Designing a Helical Minibinder for a Pedobacter Adhesin

This site on a Pedobacter adhesin poses a problem of mixed chemistry. Its strands and loops place nonpolar side chains, which favour burial, among charges and backbone groups that are costly to strip of water unless they find a partner. A 75-residue minibinder has to accommodate both.

Target sequence: MSEAFNIKVGYGEKEVTLTILPDSKGNYKVIYYGGIMGGVFYKDGDWELISVEELEAGDLPVYIPDLKGERLEIVLDEFIVNAIGDEIELYYDGNPQLKN

Starting binder: SPFERRKKQMQKDIEQAFKLAFKLAEKGKDKEKVGKIFKGLFKVEEDVDNGDVSDEVDDELPDLFPEIVQLFSQN

This is the structural model for those sequences.
Amino acid sequence: MSEAFNIKVGYGEKEVTLTILPDSKGNYKVIYYGGIMGGVFYKDGDWELISVEELEAGDLPVYIPDLKGERLEIVLDEFIVNAIGDEIELYYDGNPQLKN
Amino acid sequence: SPFERRKKQMQKDIEQAFKLAFKLAEKGKDKEKVGKIFKGLFKVEEDVDNGDVSDEVDDELPDLFPEIVQLFSQN
């Protein structure tokens, strides 16, 4: 059973905390304040984005931005996806027993 | 004010987390872990309601999400 964990990723001049939930297919769901934003997976030397529409959400909701709020809203662009991947690799480098 | 907007945002984020915790409670499983999640949420809510909008308190809410998310994935 793969366990969920938090990572911290730089976003502009700020830092965001994301929750990562590994699935049985080797993908990693990216969760922000309880909502699924999408996923990432490693293929051929690169980390790639999986759209939320292609993921199995289960019982968790899809992330809905609050454009009127003060929360830092993020977009999973290429730079952020690579940063997420780097943090996932660092997490498992420190916890090698947890790798799938 | 910037303070009041930040407090309101933190309260809204906490409220969203409570909605998830209530859904977990409705499943009726892992009552001890769900109870710990509620205790953590009540603590953060109390701190914010008393005007503590520090970065330390703001970080306490995300620390609860791995277990919340894990419990959803198991059920």

Every structure here is modelled, and every verdict on binding comes from a computed assessment of the interface, not from measurement. Each trial mutates the binder and is compared with the running best, initially the starting design.

1. Problem: In helix 3, binder P62 rests on target T17 and hydrogen-bonds through its backbone to target N6. How does P62->L affect the thermodynamic favourability of binding? Solution: It is predicted to fall sharply. The variant cannot be placed reliably, so its contacts are unknown. A branched, nonpolar side chain may fit poorly against these strands.

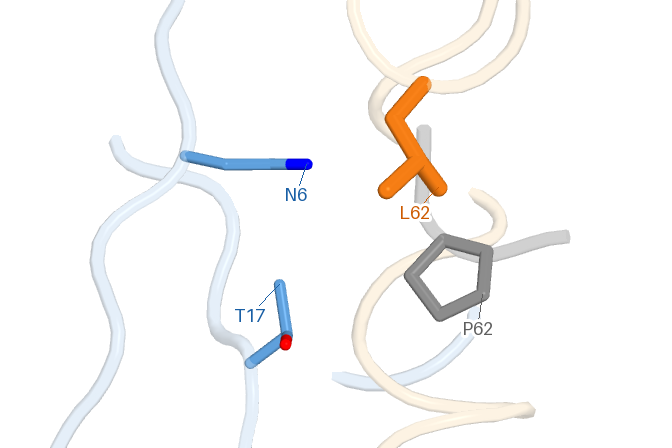
P62->L laid onto the earlier pose near target N6 and T17, with the old side chain gray, the new one orange and target residues blue. Throughout, dashed lines are the polar contacts of just the one model drawn; some don't hold up in repeat predictions, and the text doesn't count them.

2. Problem: Binder V69 nestles among target T19, L21, I31 and L60, while binder F72 lies against target D59 and L60. Would discarding V69->L with F72->W mean missing a better binder? Solution: No, predicted binding declines steeply. No dependable complex emerges. Both side chains grow and may crowd this patch, though either could be responsible.

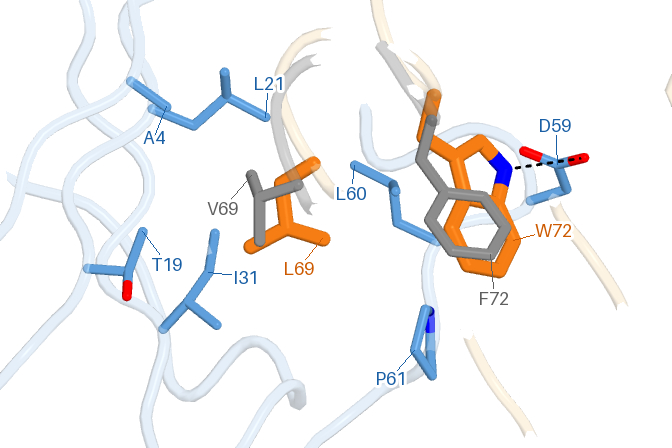
V69->L and F72->W with target T19, L21, I31, D59 and L60.

3. Problem: In helix 1, binder Q9 touches target G69, E70 and R71, hydrogen-bonding to the backbone of the last two. Binder Q70 touches target E3 and bonds to target A4's backbone. Estimate whether Q9->Y with Q70->S improves, impairs or maintains binding. Solution: The prediction is that it impairs it. S70 keeps the backbone bond but leaves target E3, and Y9 only touches target E70. Losing Q9's hydrogen bonds is a plausible cause, though not isolated here.

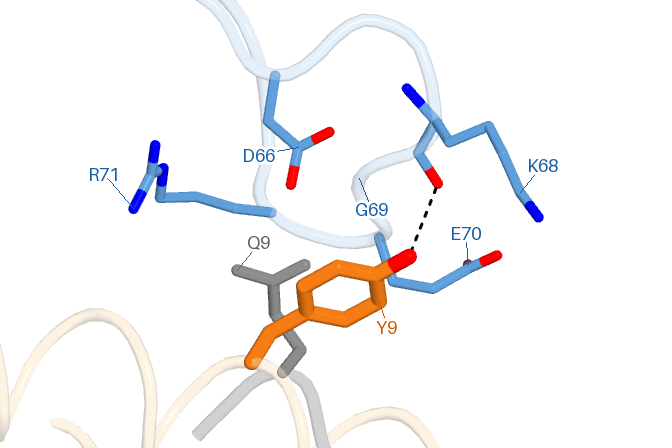
Q9->Y beside target G69, E70 and R71.

4. Problem: Binder Q16 hydrogen-bonds to target R71, and binder F65 covers target Y33 and G34. Does Q16->S with F65->R improve recognition of the target? Solution: No, modelled recognition is far worse. With no trustworthy placement, the reason is conjecture: serine may be too short to reach, or arginine may bring charge where a nonpolar ring fits.

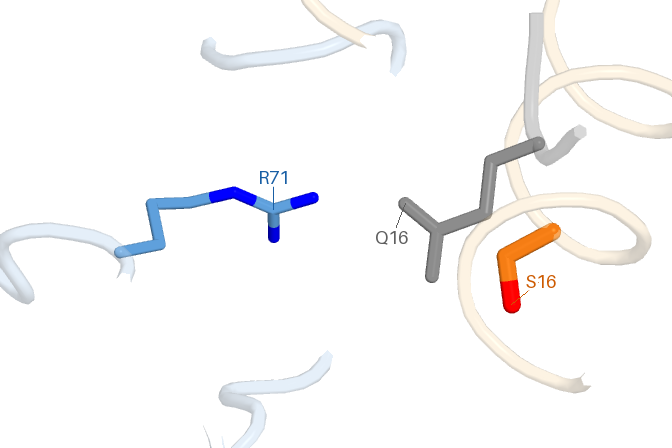
Q16->S laid onto the earlier pose beside target R71.

5. Problem: Binder R5 forms a salt bridge with target E70, and binder P66 sits against target A4, F5 and N6. True or false: R5->H with P66->F would outperform the running best. Solution: False, it is expected to underperform. H5 keeps contact but loses the bridge. F66 adds target T19, yet binder P62, V69 and Q70 each give up an interaction, suggesting that the ring displaces helix 3. Either mutation may contribute.

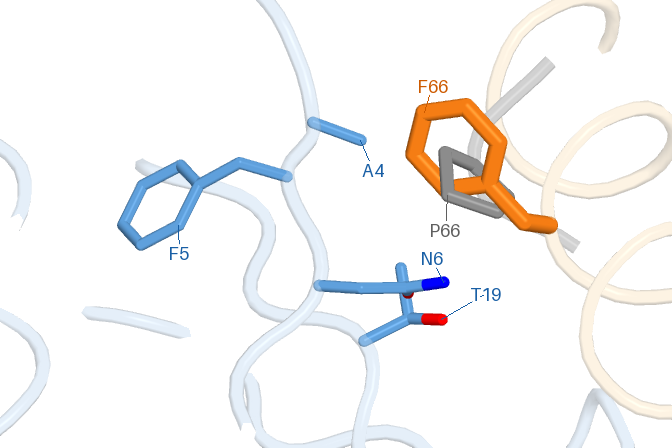
P66->F against target A4, F5, N6 and T19.

6. Problem: Binder K12 pairs with target D66, and binder V69 occupies the patch around target L21 and I31. Is K12->R with V69->I likely to strengthen binding? Solution: No, computed binding weakens. Both residues keep their partners, so the contacts do not explain the decline.

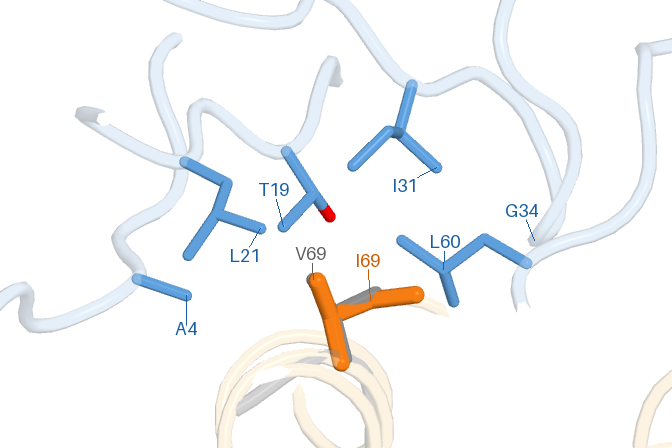
V69->I among target T19, L21, I31 and L60.

7. Problem: Binder Q74, at the end of helix 3, makes no lasting contact with the target. How does Q74->P affect the favourability of binding? Solution: It is predicted to be essentially unaffected. P74 is likewise unengaged, and binder S73 slips off target L21. A helix probably tolerates proline this near its end. The starting design remains the running best.

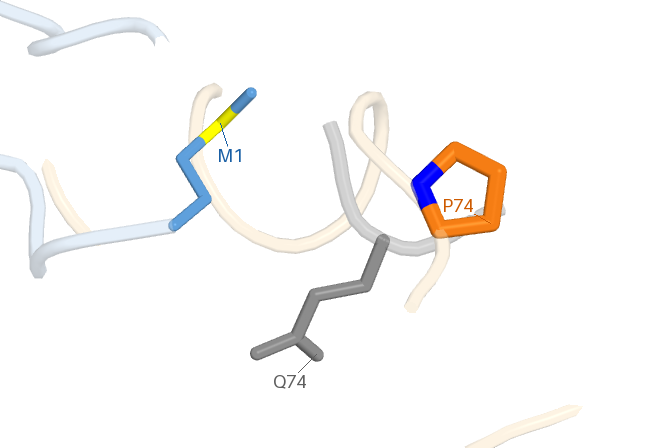
Q74->P with target M1.

8. Problem: Binder P66 lies along target A4, F5 and N6. Would dropping P66->E from the panel mean missing a better binder? Solution: Yes, it is predicted to bind better and becomes the running best. E66 leaves target A4 but hydrogen-bonds to the backbone of target N6, while binder Q70 settles against target A4. Satisfying a backbone polar group may explain the gain.

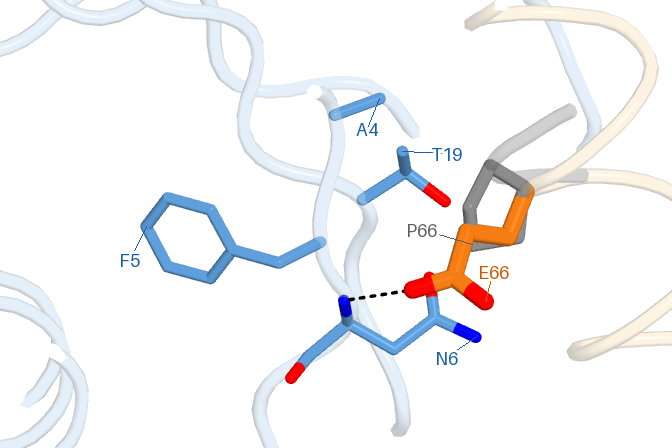
P66->E beside target A4, F5, N6 and T19.

9. Problem: Binder P62 meets target N6 and T17, and binder E66 meets target F5 and N6. Estimate whether P62->H with E66->K improves, impairs or maintains binding. Solution: Modelled binding improves, and both mutations are carried forward. H62 keeps proline's contacts and adds packing and a hydrogen bond with target Y33. K66 trades glutamate's hydrogen bond for contact with target A4 and T19, and binder D59 gains a salt bridge to target K8. The broader interface probably helps, but neither mutation can be credited alone.

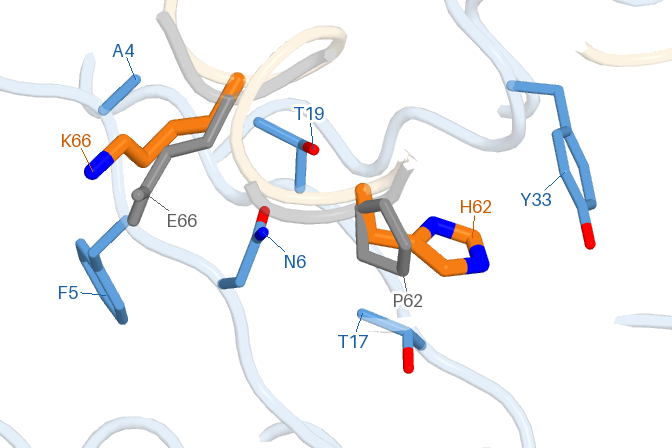
P62->H and E66->K with target A4, N6, T17, T19 and Y33.

10. Problem: Binder K12 forms a salt bridge with target D66. Does K12->E confer improved recognition? Solution: No, predicted recognition is about the same, and K12 stays. Binder E12 and D13 now lie near the like charge of target D66, and binder H62 loses its hydrogen bond to target Y33. Water may screen the repulsion.

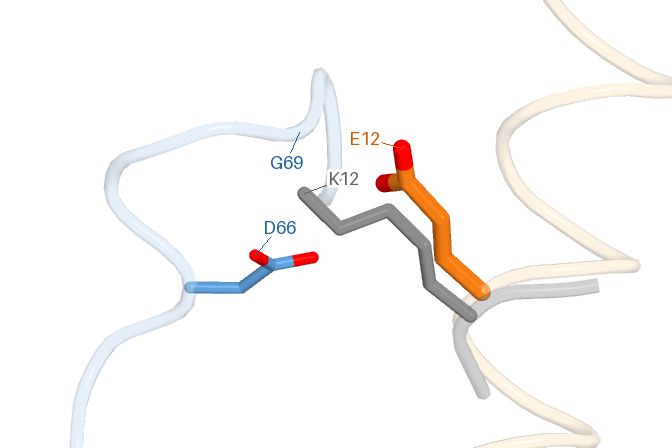
K12->E near target D66 and G69.

11. Problem: Binder H62 touches target T17 and Y33, bonding to that tyrosine and, through its backbone, to target N6. True or false: H62->V would outperform the running best. Solution: False, it is predicted to fall far short. V62 keeps the packing but neither bond, and binder Q9 loses its bond to target R71. Valine branches close to the backbone and may shift the whole binder.

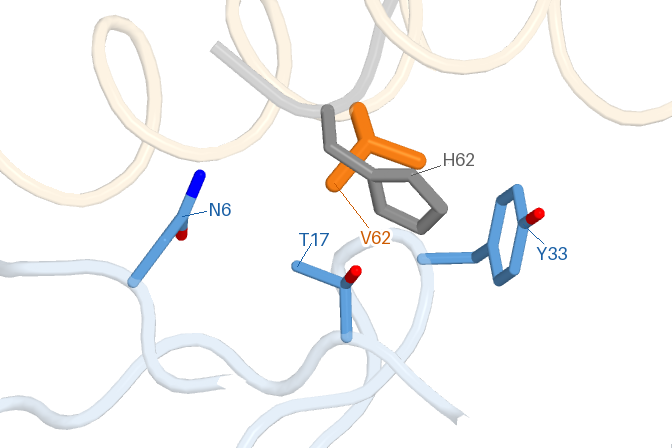
H62->V with target N6, T17 and Y33.

12. Problem: Binder R5 lies against target E70 in a salt bridge. Is R5->K likely to strengthen binding? Solution: No, it is computed to be roughly neutral, and R5 stays. K5 touches the same glutamate without the bridge, which suggests that this ion pair contributes little.

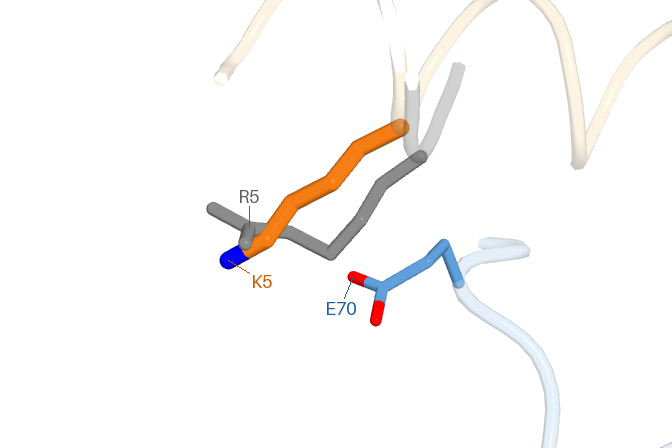
R5->K beside target E70.

13. Problem: Binder H62 engages target N6, T17 and Y33. What does H62->N do to the favourability of binding? Solution: The prediction hardly moves, and H62 stays. N62 preserves the packing and the backbone bond to target N6, while binder D58 takes over hydrogen bonding to target Y33. A ring seems unnecessary if the backbone remains seated.

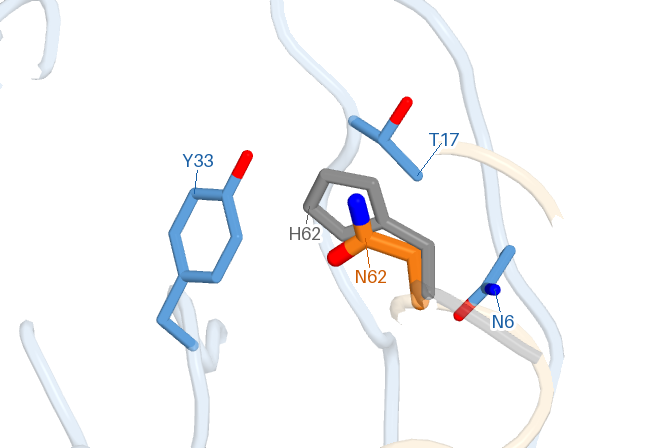
H62->N with target N6, T17 and Y33.

14. Problem: Binder Q9 touches target E70 and R71 and hydrogen-bonds to their backbone. Would setting aside Q9->H mean missing a better binder? Solution: No, predicted binding drops greatly. H9 touches both residues but bonds to neither. Glutamine's flexible amide probably reaches backbone groups that a rigid ring cannot.

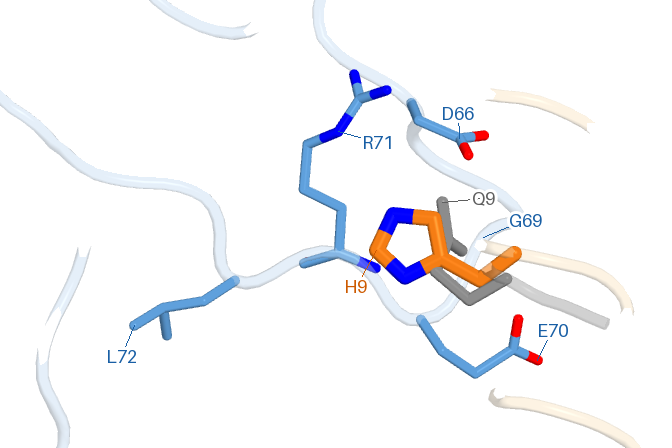
Q9->H beside target G69, E70 and R71.

15. Problem: Binder H62 contacts target N6, T17 and Y33, and binder K66 spans target A4, F5, N6 and T19. Estimate the effect of H62->N with K66->P on binding. Solution: It is expected to roughly maintain it, so the running best stands. Both positions keep their partners, although binder Q9, V69 and Q70 each lose an interaction. Since H62->N alone also ties, lysine's charge appears dispensable.

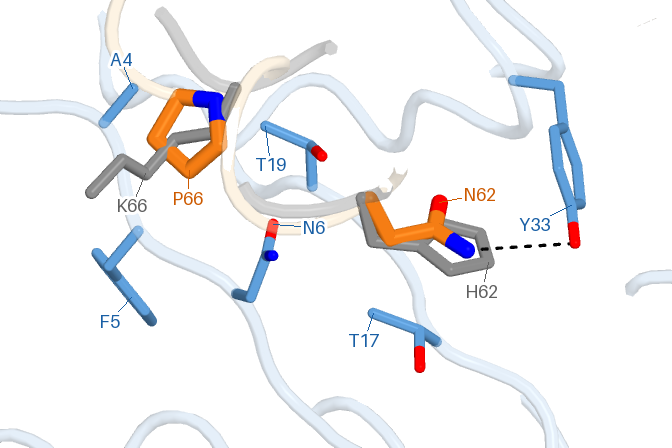
H62->N and K66->P with target A4, N6, T17, T19 and Y33.

16. Problem: Binder D13 pairs with target R71 and touches target Y33, while binder F65 covers target Y33 and G34. Does D13->Y with F65->K improve recognition? Solution: No, computed recognition worsens severely. No reliable arrangement is found. Removing the acid, replacing the nonpolar ring with a charge, or both could be the cause.

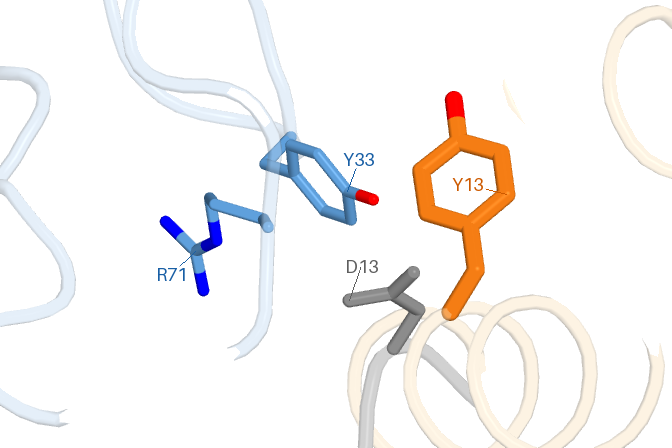
D13->Y near target Y33 and R71.

17. Problem: Binder H62 meets target N6, T17 and Y33, and binder S73 touches target L21. True or false: H62->V with S73->Y would outperform the running best. Solution: False, it is predicted to trail by a wide margin. Y73 adds contact with target S2, but V62 again lacks histidine's hydrogen bonds. Trial 11 suggests that valine is enough to account for the loss.

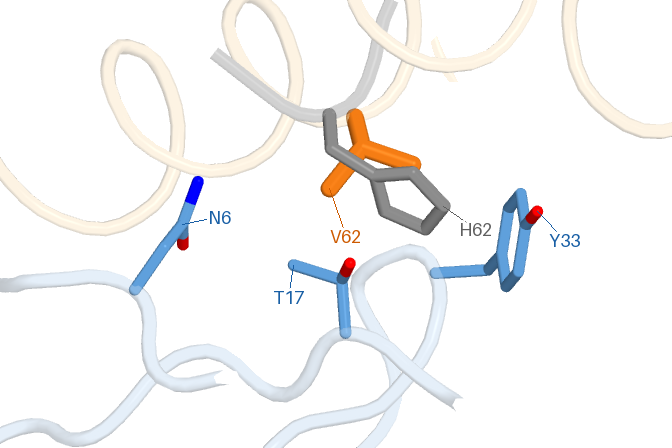
H62->V beside target N6, T17 and Y33.

18. Problem: Binder Q9 bonds to the backbone of target E70 and R71, and binder F72 rests on target D59 and L60. Is Q9->I with F72->M likely to strengthen binding? Solution: No, modelled binding weakens. I9 touches only target E70, and M72 only target L60. Isoleucine's side chain cannot hydrogen-bond, which fits the other losses at this position, though methionine may share the blame.

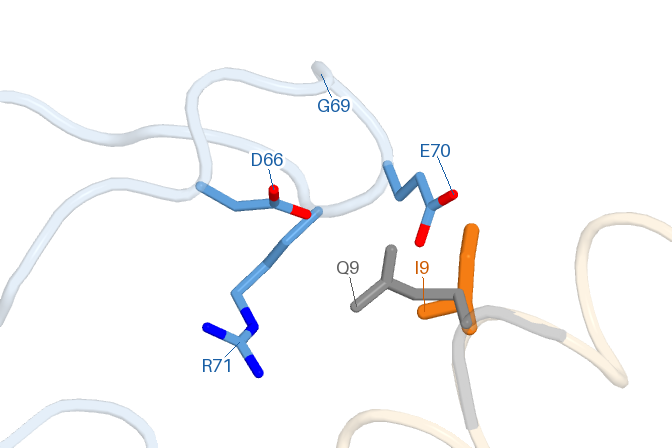
Q9->I beside target G69, E70 and R71.

19. Problem: Binder K12 pairs with target D66, while binder D13 pairs with target R71 and touches target Y33. How does K12->R with D13->K affect the favourability of binding? Solution: It is predicted to go far down. R12 keeps its salt bridge, K13 retains only the tyrosine contact, and binder Q9 parts from target R71. Repulsion between K13 and that arginine is a likely cause, though the mutation is not tested alone.

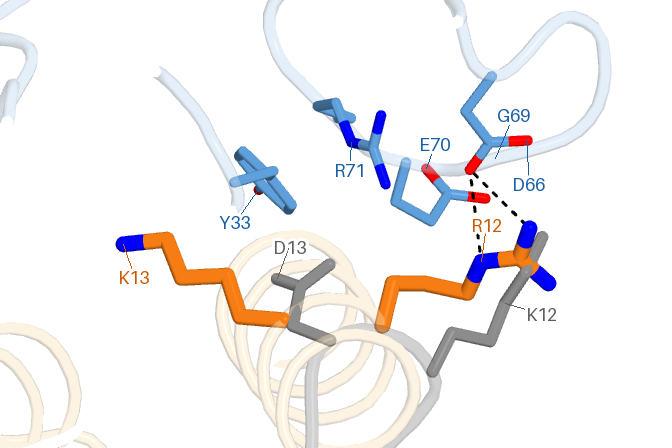
K12->R and D13->K with target Y33, D66 and R71.

The overall best is the design from trial 9. It differs from the start by P62->H and P66->K and is predicted to bind far better, with a confidently modelled interface.

Final binder: SPFERRKKQMQKDIEQAFKLAFKLAEKGKDKEKVGKIFKGLFKVEEDVDNGDVSDEVDDELHDLFKEIVQLFSQN

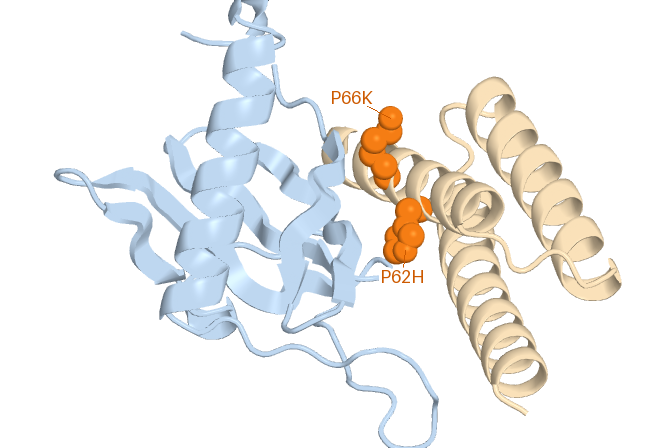
The final complex, with the target pale blue, the binder pale orange and side chains that differ from the start as orange spheres.

On binder helix 1, the predictions favour precise polar pairing: glutamine at 9 for the backbone of target E70 and R71, and probably an acid at 13 for that arginine's charge. The salt bridges from binder positions 5 and 12 appear to matter much less.

On binder helix 3, they favour histidine or asparagine at 62, lying against target T17 and Y33 with the backbone bond to target N6 intact. Binder position 66 is more permissive: glutamate improves on proline in the starting design, and lysine and proline perform alike alongside binder N62. Binder F65, V69 and F72 supply nonpolar packing and seem worth keeping, although each is only ever mutated together with another residue.

The predictions argue against leucine or valine at binder position 62 and against giving up the amide at 9. With less certainty, because the evidence comes from paired mutations, they also disfavour positive charge at 13 or 65, a bulky ring at 66, and larger side chains at 69 and 72.